Designing a minibinder against a Sphingomonas BLUF domain-containing protein

A tryptophan set among the leucines of a β-sheet is the landmark of this site on the target, a BLUF domain-containing protein from Sphingomonas. Loops and a helical region complete the surface, which faces an 80-residue binder of three helices. All structures and binding effects described here are computed predictions, and none has been measured.

Target sequence: MQFKSLTYTSLAALDLSDEQLRSVHDDAQSLNGIDGISGLLLFNGTHFLQWIEGPPEAVDDLVERLRRDPRHSAFEIRDERMSDERIFGGWSMKLVRVRSSYHLAHEDVVPQLPAALPDHVRERILGMVEKISEDVEL

Starting binder sequence: SPLEAFRALLQQLFFDAILILARNGKITGENMPEAAEYMERFEEAKTMEELIKLADESYPMMEILDNALDEVIEEKRAAQ

Each step mutates the template, meaning the best binder so far, and is compared with it. The starting design is the first template.

Step 1. What happens when A55Q and D66Q put two glutamines in helix 3? Result: The design is expected to be neither a stronger nor a weaker binder, so the template stays. Ala55 scarcely reaches the target, whereas Gln55 lies against its Val121 and hydrogen bonds to its Arg124. Gln66 keeps contact with target Met128 but loses the salt bridges from Asp66 to Arg124 and Lys131. Gain and loss may cancel.

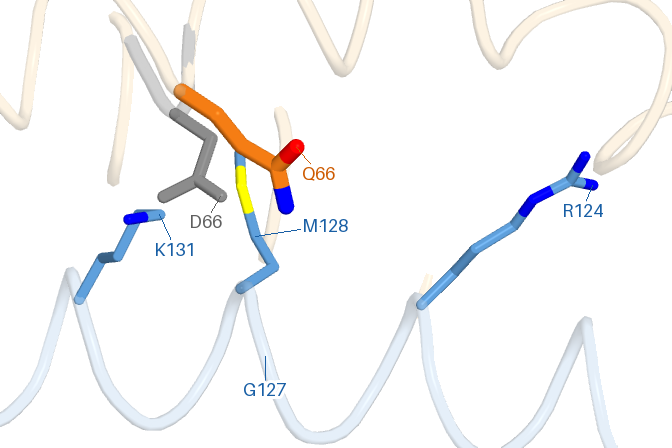
D66Q beside target Arg124, Met128 and Lys131, with the old side chain gray, the new one orange and target residues blue. Each close-up shows one of several predicted models, with close polar atoms joined by dashes; the description keeps to bonds found in a majority of the models.

Step 2. How do F6L in helix 1 and K76R in helix 3 affect the design? Result: Predicted binding is about the same, and neither is kept. The ring of Phe6 covers target Leu113, Pro114 and Leu117, while the smaller leucine reaches only Pro114. Arg76 preserves the lysine's hydrogen bond to the backbone of target Glu137 and adds a salt bridge to Asp135, perhaps offsetting the lost packing.

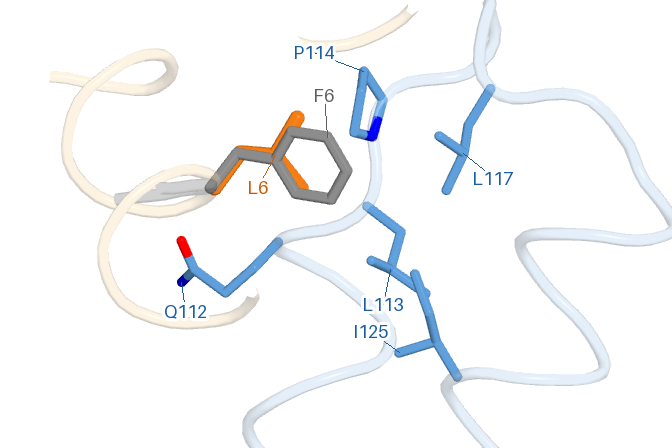
F6L with target Leu113, Pro114 and Leu117.

Step 3. What follows from N24H in helix 1 and E40D in helix 2? Result: This is expected to be a comparable binder, and the template stands. Asparagine and histidine at 24 both just graze the end of the target chain. Asp40, one carbon shorter than glutamate, stops packing against target Lys94 but retains the salt bridge, so the pairing appears to tolerate either acid.

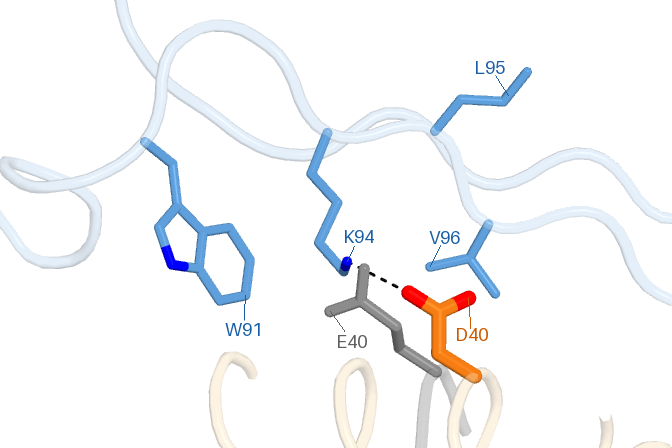
E40D with target Lys94 and Val96.

Step 4. How does the design fare with Q12M in helix 1 and M32W in helix 2? Result: It is expected to be a weaker binder, and both are dropped. Gln12 rests on target Leu104, but Met12 makes only glancing contacts. Met32 lies on the target's sheet at Thr7, Leu49 and Trp51. Tryptophan there hydrogen bonds to Thr7 and also reaches Leu40 and Leu42. The rigid ring may fit less well than flexible methionine despite its reach, though either mutation could be responsible.

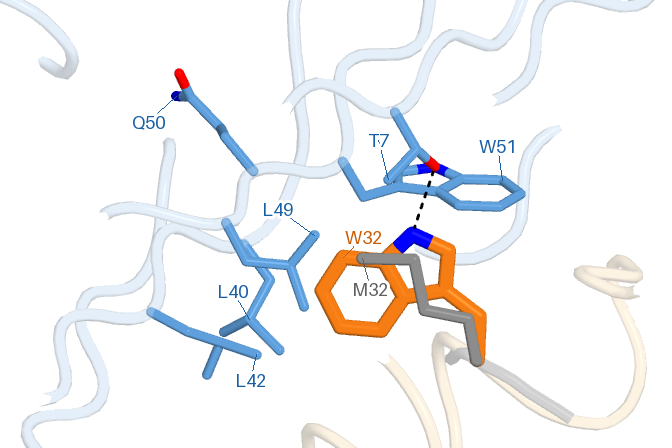
M32W with target Thr7, Leu40, Leu42, Leu49 and Trp51.

Step 5. What comes of Q11M in helix 1 together with D56S in helix 3? Result: The pair is expected to make a stronger binder and enters the template. Met11 sits on target Val98 as glutamine did, but offers it a nonpolar partner. Asp56 packs against target Pro118 and Val121 and hydrogen bonds to His120, while serine hardly touches that patch. A better hydrophobic match at 11 or relief of a partly buried charge at 56 might help, but this step cannot separate them.

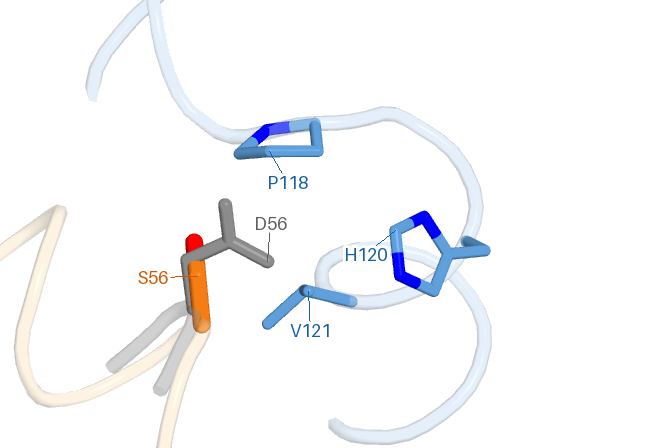
D56S with target Pro118, His120 and Val121.

Step 6. What if I52E and S56E place two glutamates in helix 3? Result: The prediction is essentially level, leaving the template as it is. Ile52 spans target Pro114, Ala116 and Leu117, whereas Glu52 meets only Pro114. Glu56 restores packing on Pro118 and Val121, possibly in compensation. An acid is thus tolerated at 56 here, which cautions against crediting step 5 to charge removal alone.

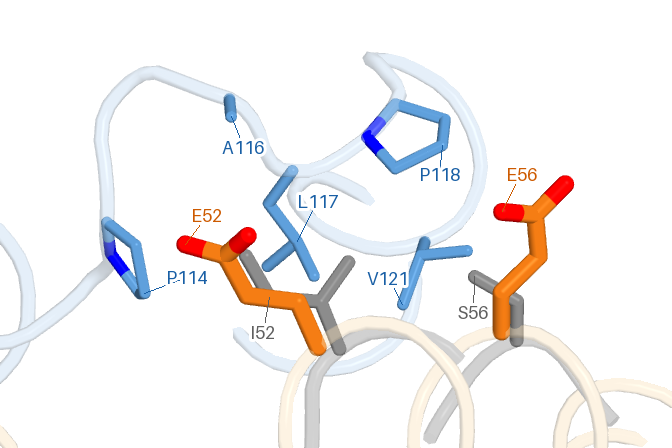
I52E and S56E with target Pro114, Ala116, Leu117, Pro118 and Val121.

Step 7. What does A36I do on its own in helix 2? Result: It is expected to give a weaker binder and is discarded. Alanine already contacts target Leu40, and isoleucine finds no additional partner. Meanwhile binder Phe15, Ile18 and Leu19 lose contacts with target Phe43, Leu49 and His47, respectively. The branched side chain probably needs more room than is available and shifts helix 1 on the sheet.

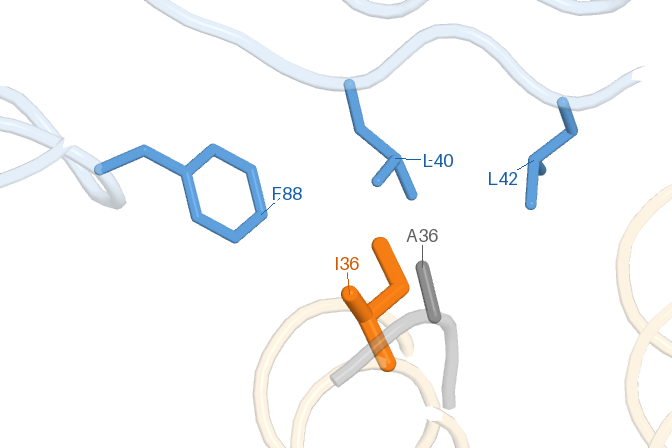
A36I with target Leu40, Leu42 and Phe88.

Step 8. What is the effect of A17G in helix 1 and P33V in helix 2? Result: A binder of similar strength is expected, and the template holds. Neither alanine nor glycine at 17 does more than brush target Ile132. Pro33 contacts target Trp51, Ile87 and Phe88, and valine keeps the two aromatic partners. Exchanging one compact nonpolar residue for another seems to change little.

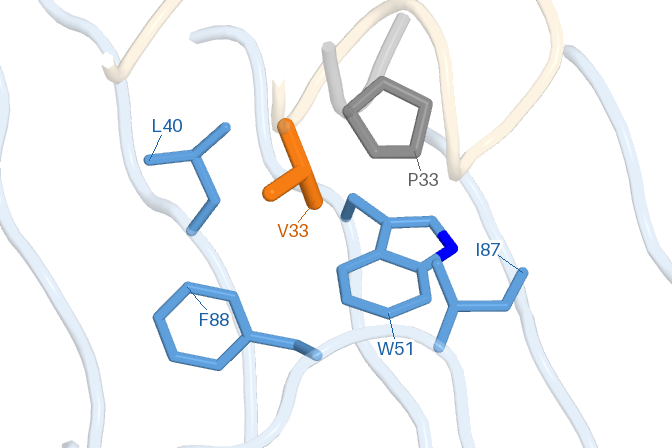
P33V with target Trp51, Ile87 and Phe88.

Step 9. What happens when M11Q restores the starting glutamine and P33R is added? Result: Expected strength hardly moves, and neither mutation is adopted. Position 11 stays on target Val98. Arg33 leaves target Trp51 but lies against Ile87 and Phe88, presumably using its aliphatic stem. Either Met11 matters little, or Arg33 makes up for its loss.

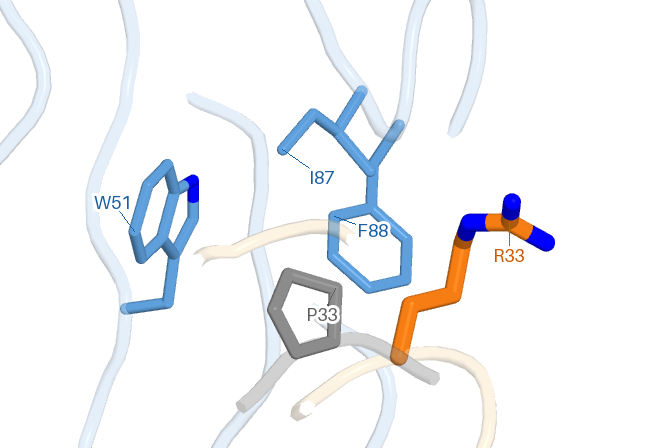
P33R with target Trp51, Ile87 and Phe88.

Step 10. How does the single mutation L13F in helix 1 turn out? Result: A weaker binder is expected, so Leu13 remains. Leucine fits against Ile125 and Met128 on the target helix, and phenylalanine extends to Val129 and Ile132 as well. However, binder Met62 loses target Met128 and binder Leu69 loses Ile132. The ring may be crowding helix 3 away from the surface the two helices share.

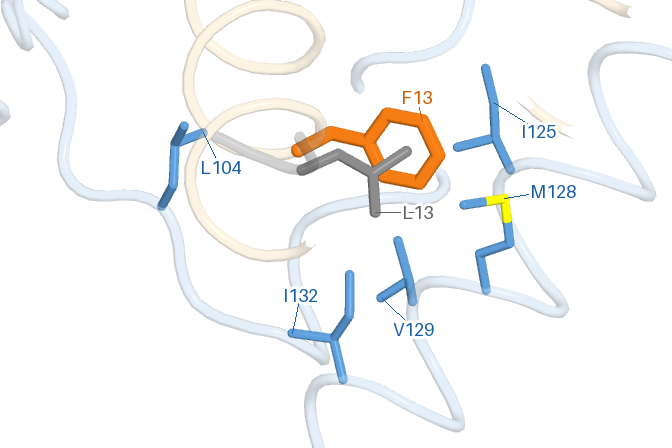
L13F with target Ile125, Met128, Val129 and Ile132.

Step 11. What does P33M alone do in helix 2? Result: This design is expected to be a stronger binder and becomes the template. Methionine gives up proline's contact with target Trp51 and keeps Ile87 and Phe88. Arginine had the same partners, so contacts alone do not explain the gain. A flexible, uncharged chain may settle on this greasy loop better than compact proline or valine, or charged arginine, although those substitutions came with other mutations.

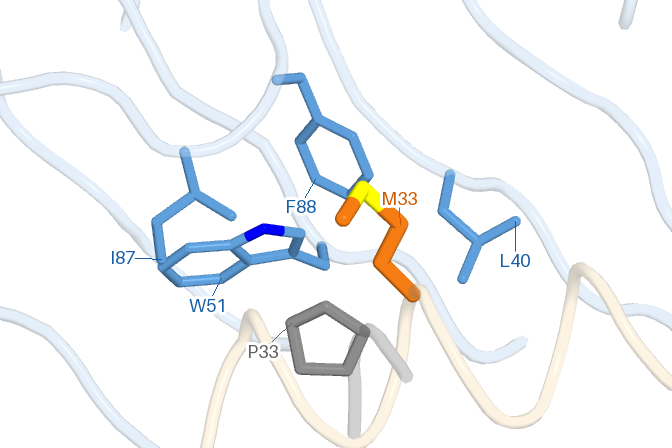
P33M with target Trp51, Ile87 and Phe88.

Step 12. Where do F15W in helix 1 and K76G in helix 3 lead? Result: Together they are expected to yield a weaker binder and are set aside. Phe15 nestles among target Leu42, Phe43, Asn44, His47 and Val98, and tryptophan adds Leu49. Gly76 forfeits the lysine's salt bridge to target Asp135 and its packing on Leu138. Crowding at 15, the lost charge pair or glycine's poor helix propensity could each contribute.

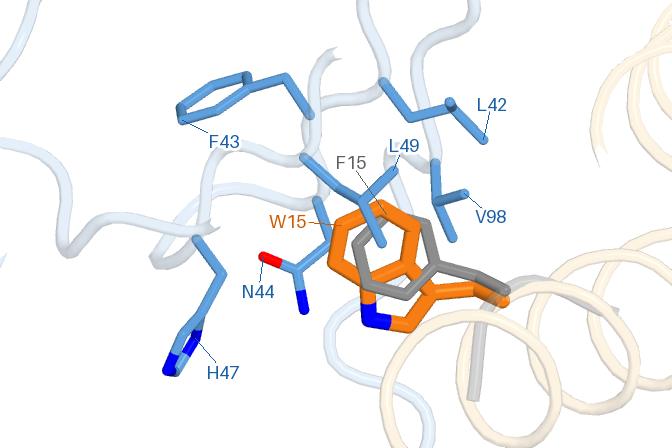
F15W with target Leu42, Phe43, Asn44, His47, Leu49 and Val98.

Step 13. What about I20K in helix 1 combined with D66M in helix 3? Result: An equivalent binder is expected, and the template is unchanged. Lys20 still rests on target Ile132 and adds a hydrogen bond to its backbone. Met66 replaces the aspartate's salt bridges with packing alone, along target Arg124, Gly127, Met128 and Lys131. As in step 1, those bridges look replaceable, at least alongside a second mutation.

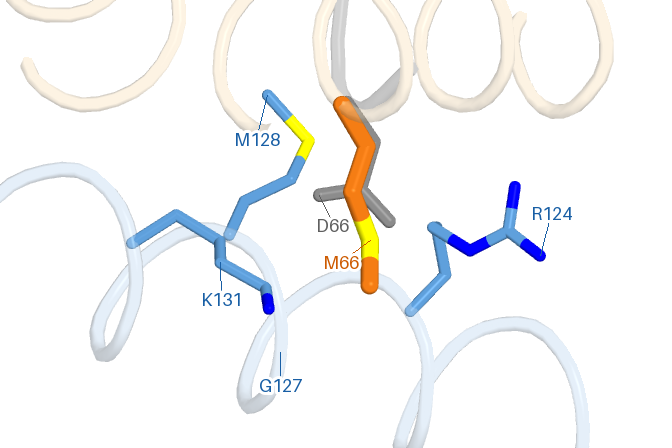
D66M with target Arg124, Gly127, Met128 and Lys131.

Step 14. What does Y59D do in helix 3? Result: Predicted strength stays roughly where it was, and Tyr59 is retained. Tyrosine covers target His120, Val121 and Arg124 and hydrogen bonds to the arginine. Aspartate has only a salt bridge to Arg124, which apparently makes up for the missing ring.

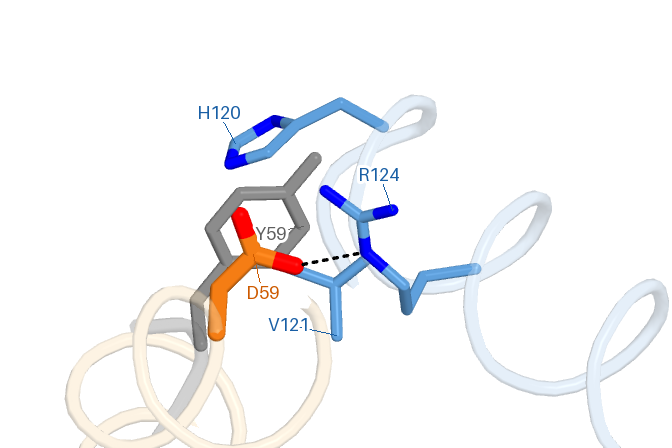
Y59D with target His120, Val121 and Arg124.

Step 15. How do Q12N and I18L, both in helix 1, change matters? Result: The design is expected to be a stronger binder, and both are carried forward. Gln12 hydrogen bonds to the backbone of target Tyr102 and touches Leu104. The shorter asparagine bonds instead to the backbone of Ser100 and packs against Ser101 and Tyr102. Leu18 only skims target Leu49, on which isoleucine packed. A snugger fit to the loop is plausible, but so is leucine's greater helix propensity, and neither mutation is tried alone.

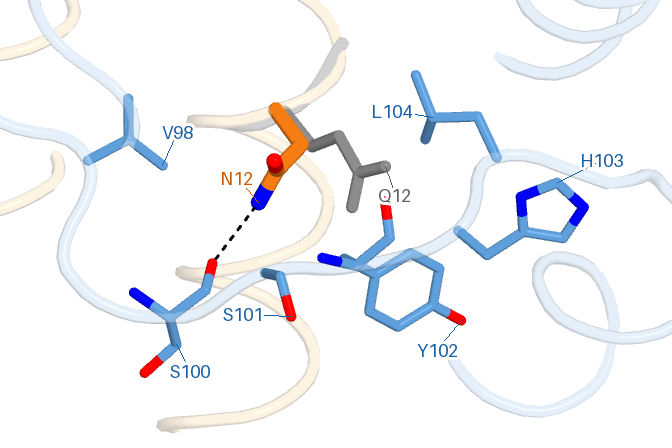
Q12N with target Ser100, Ser101, Tyr102 and Leu104.

Step 16. What results from L18V in helix 1 and L69I in helix 3? Result: The binder is expected to be about as strong as the template, which stays. Valine at 18, like leucine, is barely in reach of target Leu42 and Leu49. Ile69 firms up a marginal contact with target Ile132, while binder Leu65 loses Met128. These peripheral positions seem to accept similar aliphatic residues.

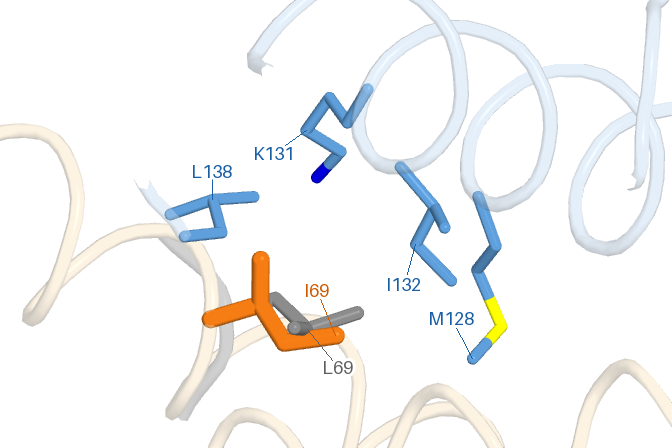
L69I with target Met128, Lys131 and Ile132.

Step 17. What is the consequence of E63L in helix 3? Result: No real change in binding is predicted, and Glu63 is kept. Its salt bridge to target Arg124 gives way to leucine packing against the same residue. Binder Tyr59 and Asp66 also serve that arginine in the template, which may make this bridge dispensable.

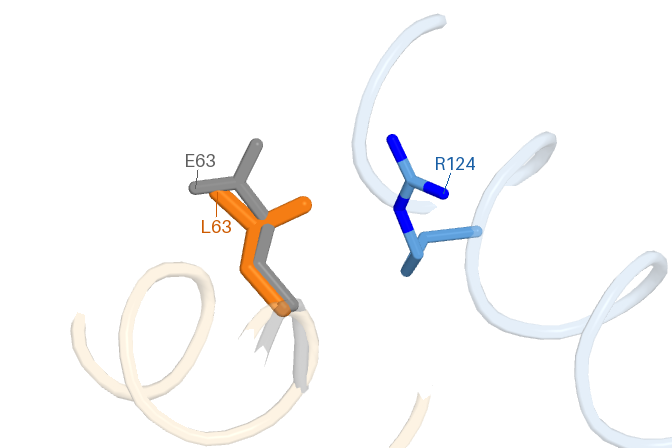
E63L with target Arg124.

Step 18. What do I20V and R23K do in helix 1? Result: They are expected to leave a similarly strong binder and are not taken up. Ile20 contacts target Ile132, whereas valine touches Asp135. Lys23 loses the arginine's hydrogen bond to target His47, but also avoids its close approach to the like charge of Arg78 while still packing there. These effects may balance.

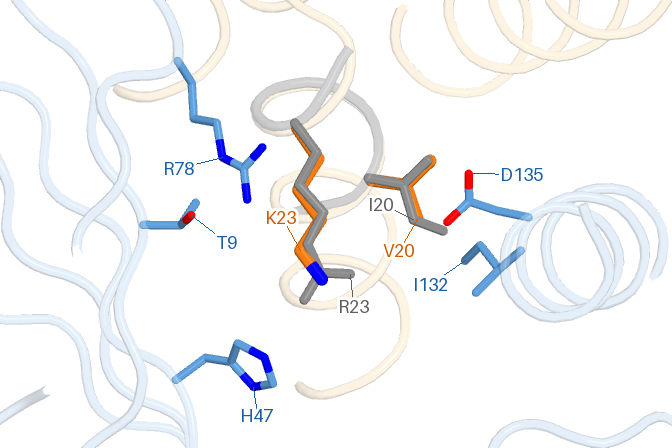
R23K and I20V with target His47, Arg78, Ile132 and Asp135.

Step 19. How does the design respond to F6Y in helix 1 and M48T in helix 3? Result: It is expected to bind on a par with the template, which is retained. Tyr6 keeps target Pro114 but loses phenylalanine's contacts with Leu113 and Leu117. Thr48 touches Pro114 just as methionine does. As with Leu6 in step 2, reduced coverage of this loop brings no evident net cost.

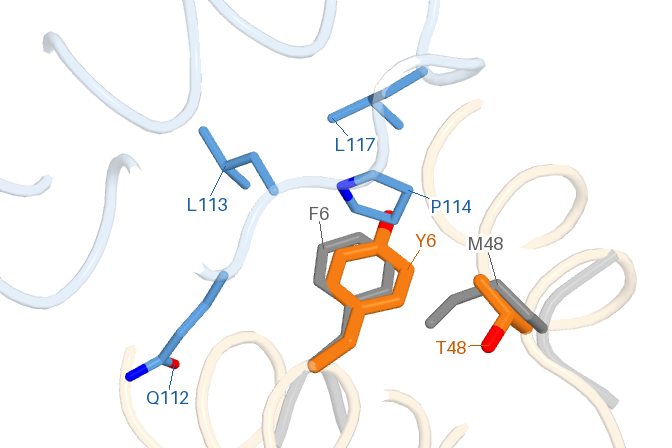
F6Y and M48T with target Leu113, Pro114 and Leu117.

The best design overall comes from step 15 and carries Q11M, Q12N, I18L, P33M and D56S. It is expected to be a far stronger binder than the starting design, and its interface is predicted with confidence.

Final binder sequence: SPLEAFRALLMNLFFDALLILARNGKITGENMMEAAEYMERFEEAKTMEELIKLASESYPMMEILDNALDEVIEEKRAAQ

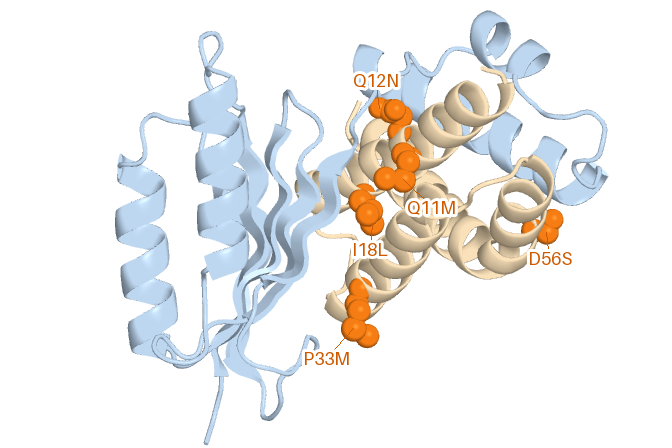
The whole final complex, with the target pale blue, the binder pale orange and side chains that differ from the start as orange spheres.

The predictions favor a hydrophobic interface with carefully sized side chains. On the target's sheet, they favor binder Phe15 against Leu42, His47 and Val98, Met32 against Leu49 and Trp51, and a small Ala36 over Leu40. Binder Leu13 and Met62 share Ile125 and Met128 on the target helix. The only gain traced to one mutation is flexible, nonpolar Met33 against target Ile87 and Phe88. A short amide at binder position 12, bonded to the target's loop backbone, is favored together with Leu18, as is Met11 together with Ser56.

Around this core, the best design pairs its acids with target Lys94, Arg99, Arg124 and Lys131, and its Lys76 with target Asp135. The predictions allow latitude here, since packing can stand in for a salt bridge at binder positions 63 and 66, and a salt bridge for packing at 59. They chiefly warn against extra bulk in the core: phenylalanine at 13 and isoleucine at 36 each weaken predicted binding alone. Tryptophan at 15 or 32, methionine at 12 and glycine at 76 are also suspect, though each appears only in a pair.